The target is the sporulation lipoprotein YhcN/YlaJ from Salibacterium salarium.

Target sequence: MKKSSWNRYFLLLVSTIILLLSGCGEEETEEVTPTKMKNNNVNQAEQLMEEKVEAITEAVAIKEGENLYAAADVKHTSRFNLEKIRKEAHSLLKKRWPNDTVRFSTDKKVVLELRKLKEDMAQTKMKKKEKIKRLNNIEDLMKG

Starting minibinder: NIIIIIIITNIISTLRYYRRIVMEILLRDDDGGGGNDELEEALEELVNALDEAIEALEDLQFELQEAAAAA

The two are predicted to dock like this:
Amino acid sequence: MKKSSWNRYFLLLVSTIILLLSGCGEEETEEVTPTKMKNNNVNQAEQLMEEKVEAITEAVAIKEGENLYAAADVKHTSRFNLEKIRKEAHSLLKKRWPNDTVRFSTDKKVVLELRKLKEDMAQTKMKKKEKIKRLNNIEDLMKG
Amino acid sequence: NIIIIIIITNIISTLRYYRRIVMEILLRDDDGGGGNDELEEALEELVNALDEAIEALEDLQFELQEAAAAA
Repeated sequence: MKKSSWNRYFLLLVSTIILLLSGCGEEETEEVTPTKMKNNNVNQAEQLMEEKVEAITEAVAIKEGENLYAAADVKHTSRFNLEKIRKEAHSLLKKRWPNDTVRFSTDKKVVLELRKLKEDMAQTKMKKKEKIKRLNNIEDLMKG
Repeated sequence: NIIIIIIITNIISTLRYYRRIVMEILLRDDDGGGGNDELEEALEELVNALDEAIEALEDLQFELQEAAAAA
């Protein structure tokens, strides 16, 4: 079968994915030191906010493509510092994932909707269209 | 090595470009098309695989950048 150079680029892409899967399928390599291994990048975003931002009590994050949606509950004693807290959390996430567009909110309704979406995604295999629809609604809540 | 970091950046950008194309297909052809359930499922799984690959490359790039800063 003769094909244009377009097929060669497609075959290279597929070969690269297969190589990654083969490396992941190596037997003996699963127990590496836990300090370098991460099981869940979304949990890392939540953990980073909760550990590095004192005023944040609980955080939730969802990643979709190039977009990182995050929200957090803030201690009642820190309500006068919300702008500082938002800037701090945004900066931490942007430093860790500099190629993502970071969206962060301290609005309680946003926190609840992100948490619900995360729970629904964990309980079912959610279609990408539904995930994006829910994230668009959440983004509207972040704006206003 | 800076060359390796640049190569990883280009690979991530390429994977994100293909991810965008697949997502455009998924978002456009979900309700009206009808009987493409098997294709839709395969495209959904392809997006998941692309996300996993991109995530792994982003983590590798972060580790390489940290190592370069420490040297």

Every structure and binding outcome here was computed, and none was measured in an experiment.

## Variant 1: Glu58Gln

Glu58, on the binder's second helix, formed a salt bridge with target Lys63 but lay close to the target's negative Asp100. Swapping it for glutamine made the modelled interaction stronger, and this variant became the parent. In a shifted pose, Gln58 hydrogen-bonded to target Asn41, Lys63 and Asp100. A neutral amide probably suits this patch of mixed charge because it can partner both signs without repelling either.

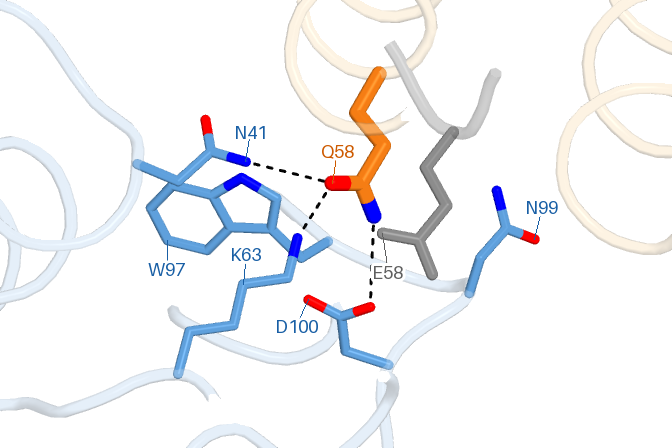
Glu58Gln among target Asn41, Lys63, Trp97, Asn99 and Asp100, with the old side chain gray, the new one orange and target residues blue. These views use one predicted model apiece and draw its polar contacts as dashes; some don't hold up in repeat predictions, and the text doesn't count them.

## Variant 2: Leu27Ile, Leu43Phe, Val47Leu

Leu27, on the binder's first helix, rested against target Lys129 and Ile132, while Val47 met target Lys128 and Leu43 had no lasting contact. The variant was predicted to bind more weakly. Ile27 only grazed its partners, and binder Glu44 lost a salt bridge to Lys128. Leu47 kept its contact and Phe43 made none, so poorer packing at 27 is one plausible cause.

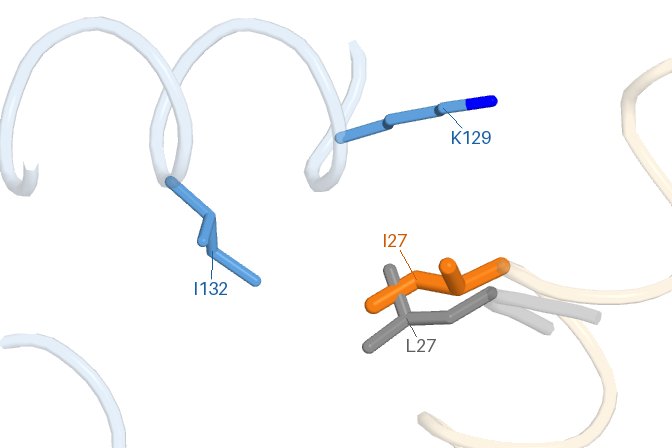
Leu27Ile beside target Lys129 and Ile132.

## Variant 3: Thr9Ser, Arg19Tyr, Phe62Ala

Binder Thr9 brushed target Asn99, Arg19 paired with target Glu64 and touched Gly65, and Phe62 leaned on target Arg96. The swaps were computed to be strongly unfavorable. The pose moved, Tyr19 offered Glu64 only a hydrogen bond, and Ala62 met Arg96 with a much smaller side chain. Losing either the charge or the ring could have mattered.

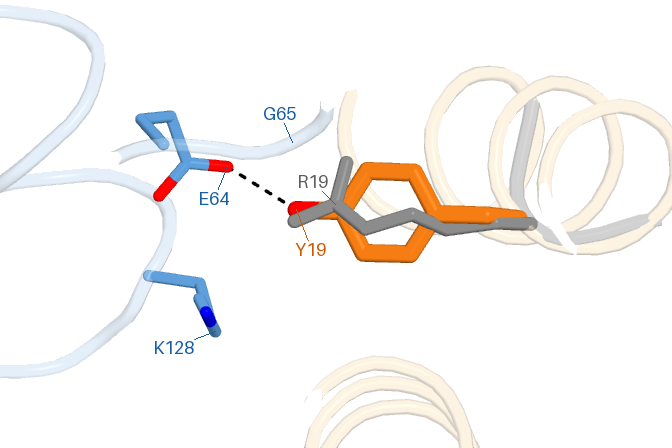
Arg19Tyr with target Glu64, Gly65 and Lys128, the old binder laid onto the new pose.

## Variant 4: Ile11Thr

Ile11, on the binder's first helix, had no regular partner on the target. Predicted binding stayed about level, and the parent was kept. Thr11 found no partner either, while a salt bridge gained elsewhere may have offset a lost hydrogen bond.

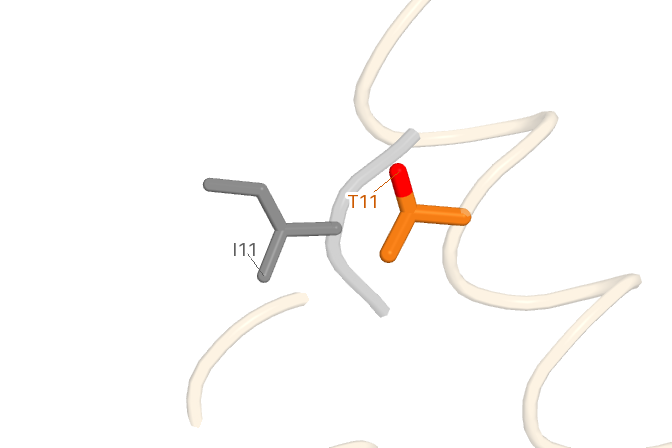
Ile11Thr, with no target residue close enough to draw.

## Variant 5: Ala53Arg

Binder Ala53 made only glancing contact with target Leu21. The modelled interaction was essentially unchanged. Arg53 held no steady contact, so its extra length and charge apparently went unused.

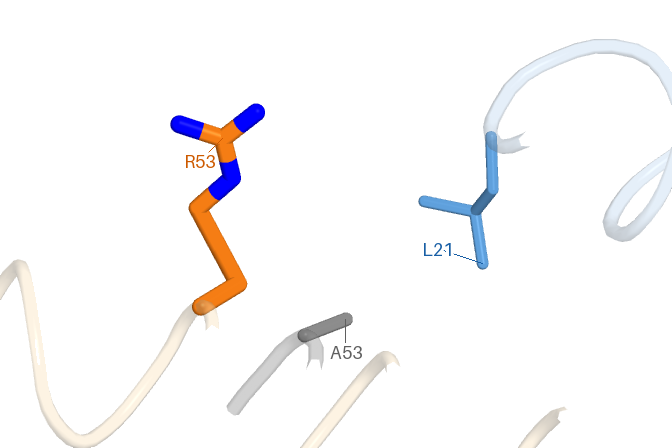
Ala53Arg near target Leu21.

## Variant 6: Leu50Ile

Leu50, on the binder's second helix, did not consistently touch the target. This swap was computed to be roughly neutral. Ile50 also stayed clear, although the pose shifted and binder Tyr18 reached target Leu11. A similar hydrophobic side chain seemed acceptable here.

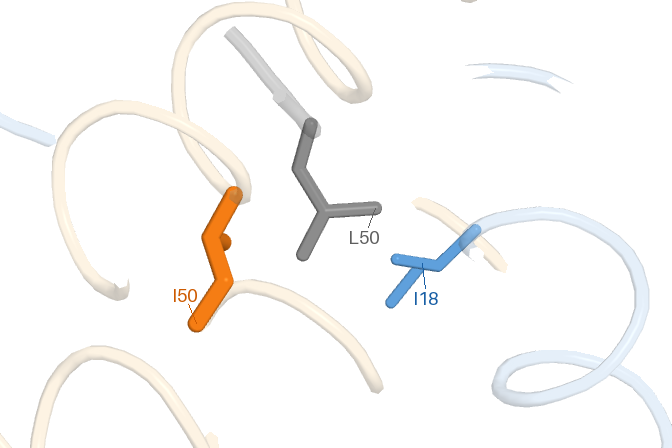
Leu50Ile near target Ile18.

## Variant 7: Glu44Gly, Asn48Trp, Phe62Arg

Binder Glu44 lay against target Lys127 and gripped Lys128 through a salt bridge and a backbone hydrogen bond. Asn48 also hydrogen-bonded to Lys128, and Phe62 covered target Arg96. The modelled interaction got much weaker. In the altered pose, Gly44 and Trp48 scarcely reached Lys128, and Arg62 put a positive charge beside Arg96. Lost polar bonds and new repulsion probably both contributed.

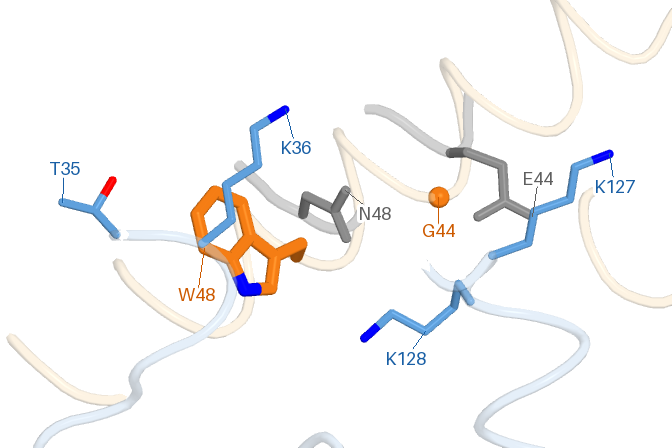
Glu44Gly and Asn48Trp with target Thr35, Lys36, Lys127 and Lys128.

## Variant 8: Leu27Ala, Glu52Arg, Glu55Tyr

Binder Leu27 sat against target Lys129 and Ile132, and Glu52 had no stable contact. Glu55 touched target Asn40 and Asn41, hydrogen-bonding to the latter's backbone. Together the swaps were computed to be unfavorable. Ala27 fell short of the target and Tyr55 lost the backbone bond, which seemingly outweighed a new salt bridge from Arg52 to target Glu28.

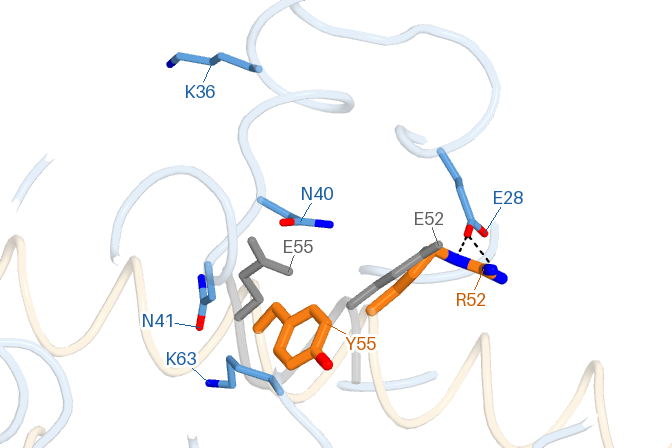
Glu55Tyr and Glu52Arg with target Glu28, Lys36, Asn40, Asn41 and Lys63.

## Variant 9: Ile4Arg, Arg16Gln, Glu44Asp

Binder Ile4 made no steady contact, and Glu44 held target Lys127 and Lys128. Arg16 touched target Glu66, bonded to the backbone of Gly65 and Asn99, and formed a salt bridge with Asp100, but it also sat near the positive Lys63. The variant was predicted to bind more tightly and became the parent.

Gln16 hydrogen-bonded to Asp100 without that repulsion, and binder Thr9, Ile12 and Ser13 gained contacts with Asn99. Asp44 kept the Lys128 salt bridge, while Arg4 stayed off the target. An amide may again have suited the mixed charges, though no swap was tested alone.

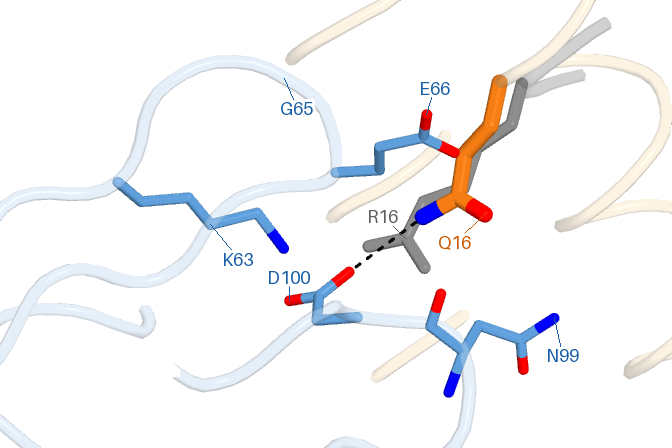
Arg16Gln among target Lys63, Gly65, Glu66, Asn99 and Asp100.

## Variant 10: Leu50His, Gln58Glu, Gln65Asn

Binder Gln58 bonded to target Asn41, Lys63 and Asp100 and touched Trp97. Gln65 skimmed target Lys95 and Pro98, and Leu50 had no regular partner. Predicted binding was far weaker, and no reliable pose emerged. Glu58 presumably restored the repulsion with Asp100, but the starting design had docked despite it, so the other swaps may share the blame.

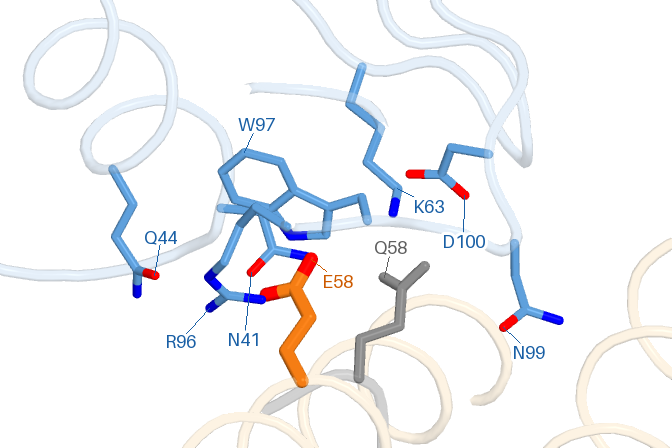
Gln58Glu with target Asn41, Gln44, Lys63, Arg96, Trp97, Asn99 and Asp100, the variant laid onto the parent's pose.

## Variant 11: Arg20Pro, Asp31Trp, Asp44Glu

All three binder residues formed salt bridges to the target: Arg20 with Glu66, Asp31 with Lys129 and Asp44 with Lys128. The modelled interaction got weaker. Glu44 kept its bridge and added contacts, but Pro20 and Trp31 lost theirs. Those losses were the likelier cause, and proline may also have strained the first helix.

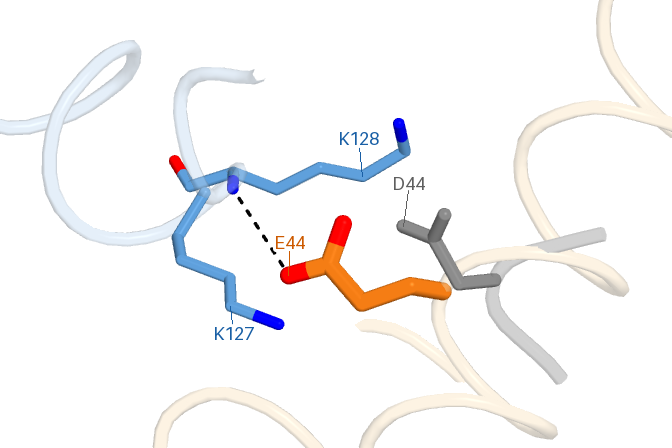
Asp44Glu beside target Lys127 and Lys128.

## Variant 12: Val47Leu, Gln61Glu, Phe62Lys

Binder Val47 touched target Lys128, Gln61 met target Pro98 and hydrogen-bonded to Asn99, and Phe62 lay against target Arg96. This combination was computed to be highly unfavorable. Leu47 still reached Lys128, but Glu61 hardly met Asn99, and Lys62 brought like charge to Arg96. Binder Asp44 and Asp59 also lost their salt bridges. As in variant 7, repulsion at 62 was a likely contributor.

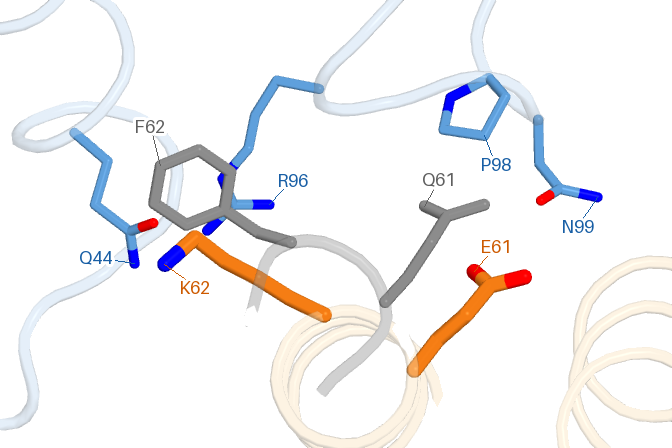
Phe62Lys and Gln61Glu with target Gln44, Arg96, Pro98 and Asn99.

## Variant 13: Ile11Thr

In the current parent, binder Ile11 still lacked a lasting target contact. Once again, predicted binding hardly moved, and the parent stayed. Thr11 now touched target Ile17, evidently to little effect.

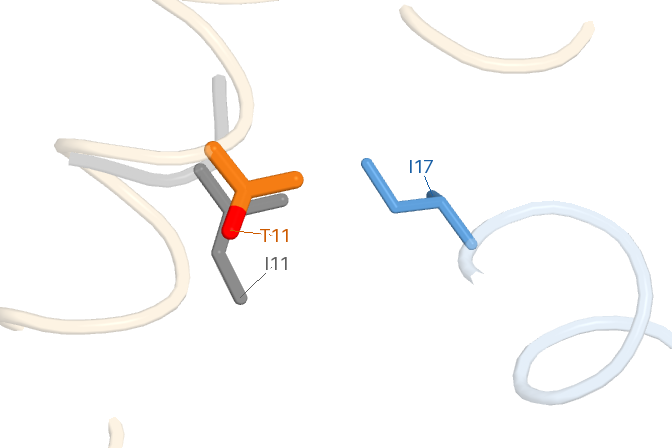
Ile11Thr beside target Ile17.

## Variant 14: Leu15Arg, Val47Leu, Leu50Asp

Of these binder residues, only Val47 consistently met the target, at Lys128. The variant was predicted to bind much more weakly and gave no trustworthy pose. Contacts cannot explain this, but Leu15 and Leu50 may help hold the two helices together, a job that charged residues do poorly.

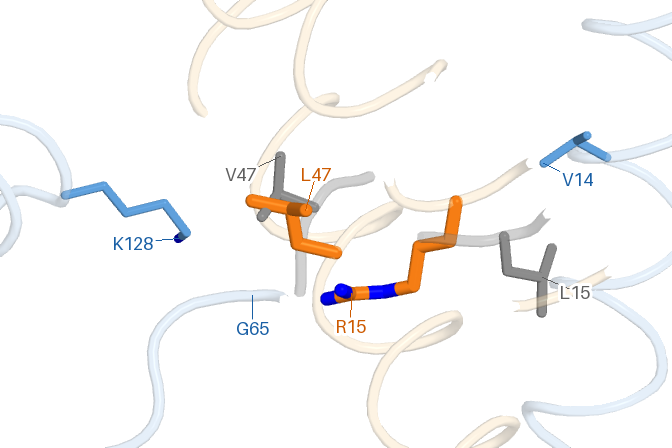
Val47Leu and Leu15Arg with target Val14, Gly65 and Lys128, the variant laid onto the parent's pose.

## Variant 15: Arg19Met, Leu27Asp, Gln65Val

Binder Arg19 paired with target Glu64, Leu27 nestled against target Lys129 and Ile132, and Gln65 lightly touched target Lys95 and Pro98. The modelled interaction became far weaker, with no dependable pose to inspect. Methionine cannot form a salt bridge, and aspartate is a poor neighbor for Ile132, so two anchors probably failed together.

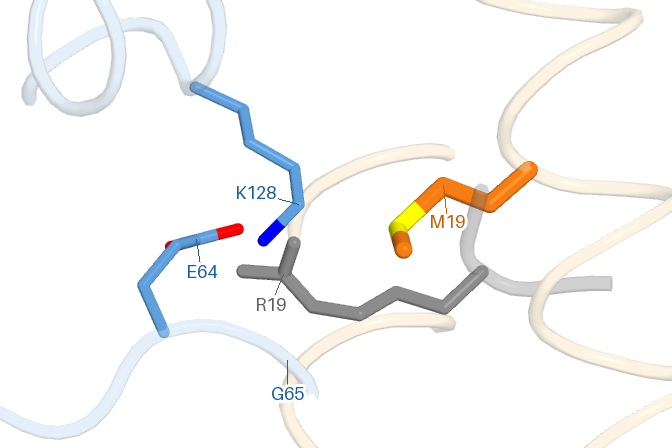
Arg19Met with target Glu64, Gly65 and Lys128.

## Variant 16: Gln16Asn, Arg20Tyr, Glu55Phe

Binder Gln16 hydrogen-bonded to target Asp100, Arg20 paired with target Glu66, and Glu55 bonded to the backbone of target Asn40 and Asn41. These swaps were computed to be very unfavorable. The pose shifted, Asn16 bonded to Glu66 instead, and Tyr20 lost contact. Phe55 touched Asn41 and Lys63 but made no hydrogen bonds, and binder Thr9 and Ser13 lost their bonds to Asn99. The rings apparently could not replace the polar contacts.

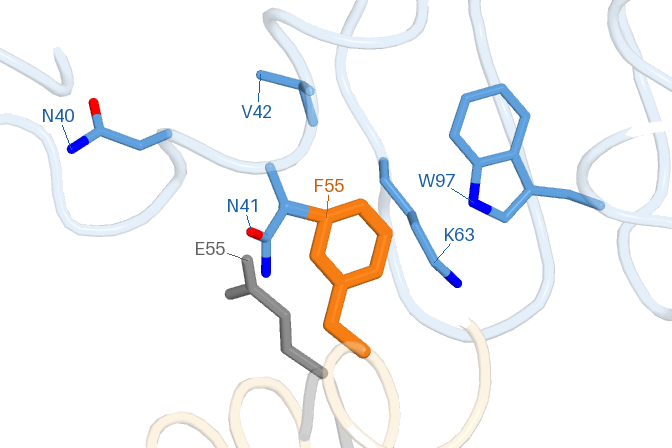
Glu55Phe with target Asn40, Asn41, Val42, Lys63 and Trp97.

## What the predictions favor

Variant 9 was the best design, carrying Ile4Arg, Arg16Gln, Glu44Asp and Glu58Gln. It was predicted to bind far more tightly than the start, with a confidently modelled interface.

Final sequence: NIIRIIIITNIISTLQYYRRIVMEILLRDDDGGGGNDELEEALDELVNALDEAIEALQDLQFELQEAAAAA

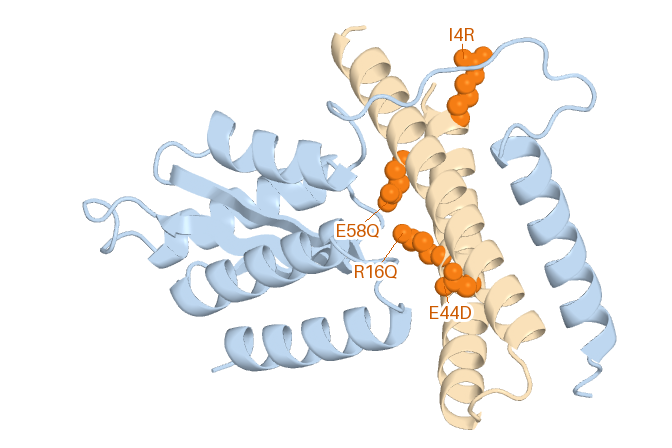
The final complex, with the target pale blue, the binder pale orange and side chains that differ from the start as orange spheres.

The predictions favor neutral hydrogen-bonding side chains where target Lys63 and Asp100 lie close together: glutamine at binder position 58, and probably at 16. Nearby, binder Thr9, Ser13 and Gln61 bonded to target Asn99, and Glu55 held the backbone of target Asn40 and Asn41.

Elsewhere they favor complementary charge. Binder Arg19 and Arg20 faced target Glu64 and Glu66, acids at binder positions 30, 31, 40 and 44 met target Lys127 to Lys129, and binder Asp59 paired with target Arg96. For packing, they favor binder Leu27 against target Lys129 and Ile132, and binder Phe62 against Arg96.

Binder positions 11 and 53 tolerated the swaps tried, without predicted gain. The changes to avoid appear to be positive charge at 62, smaller or branched replacements for Leu27, aromatic rings in place of polar anchors, proline within a helix, and polar or charged residues at 15 or 50. These warnings come from combined swaps, so each is less certain than the predicted benefit of Gln58, which was tested alone.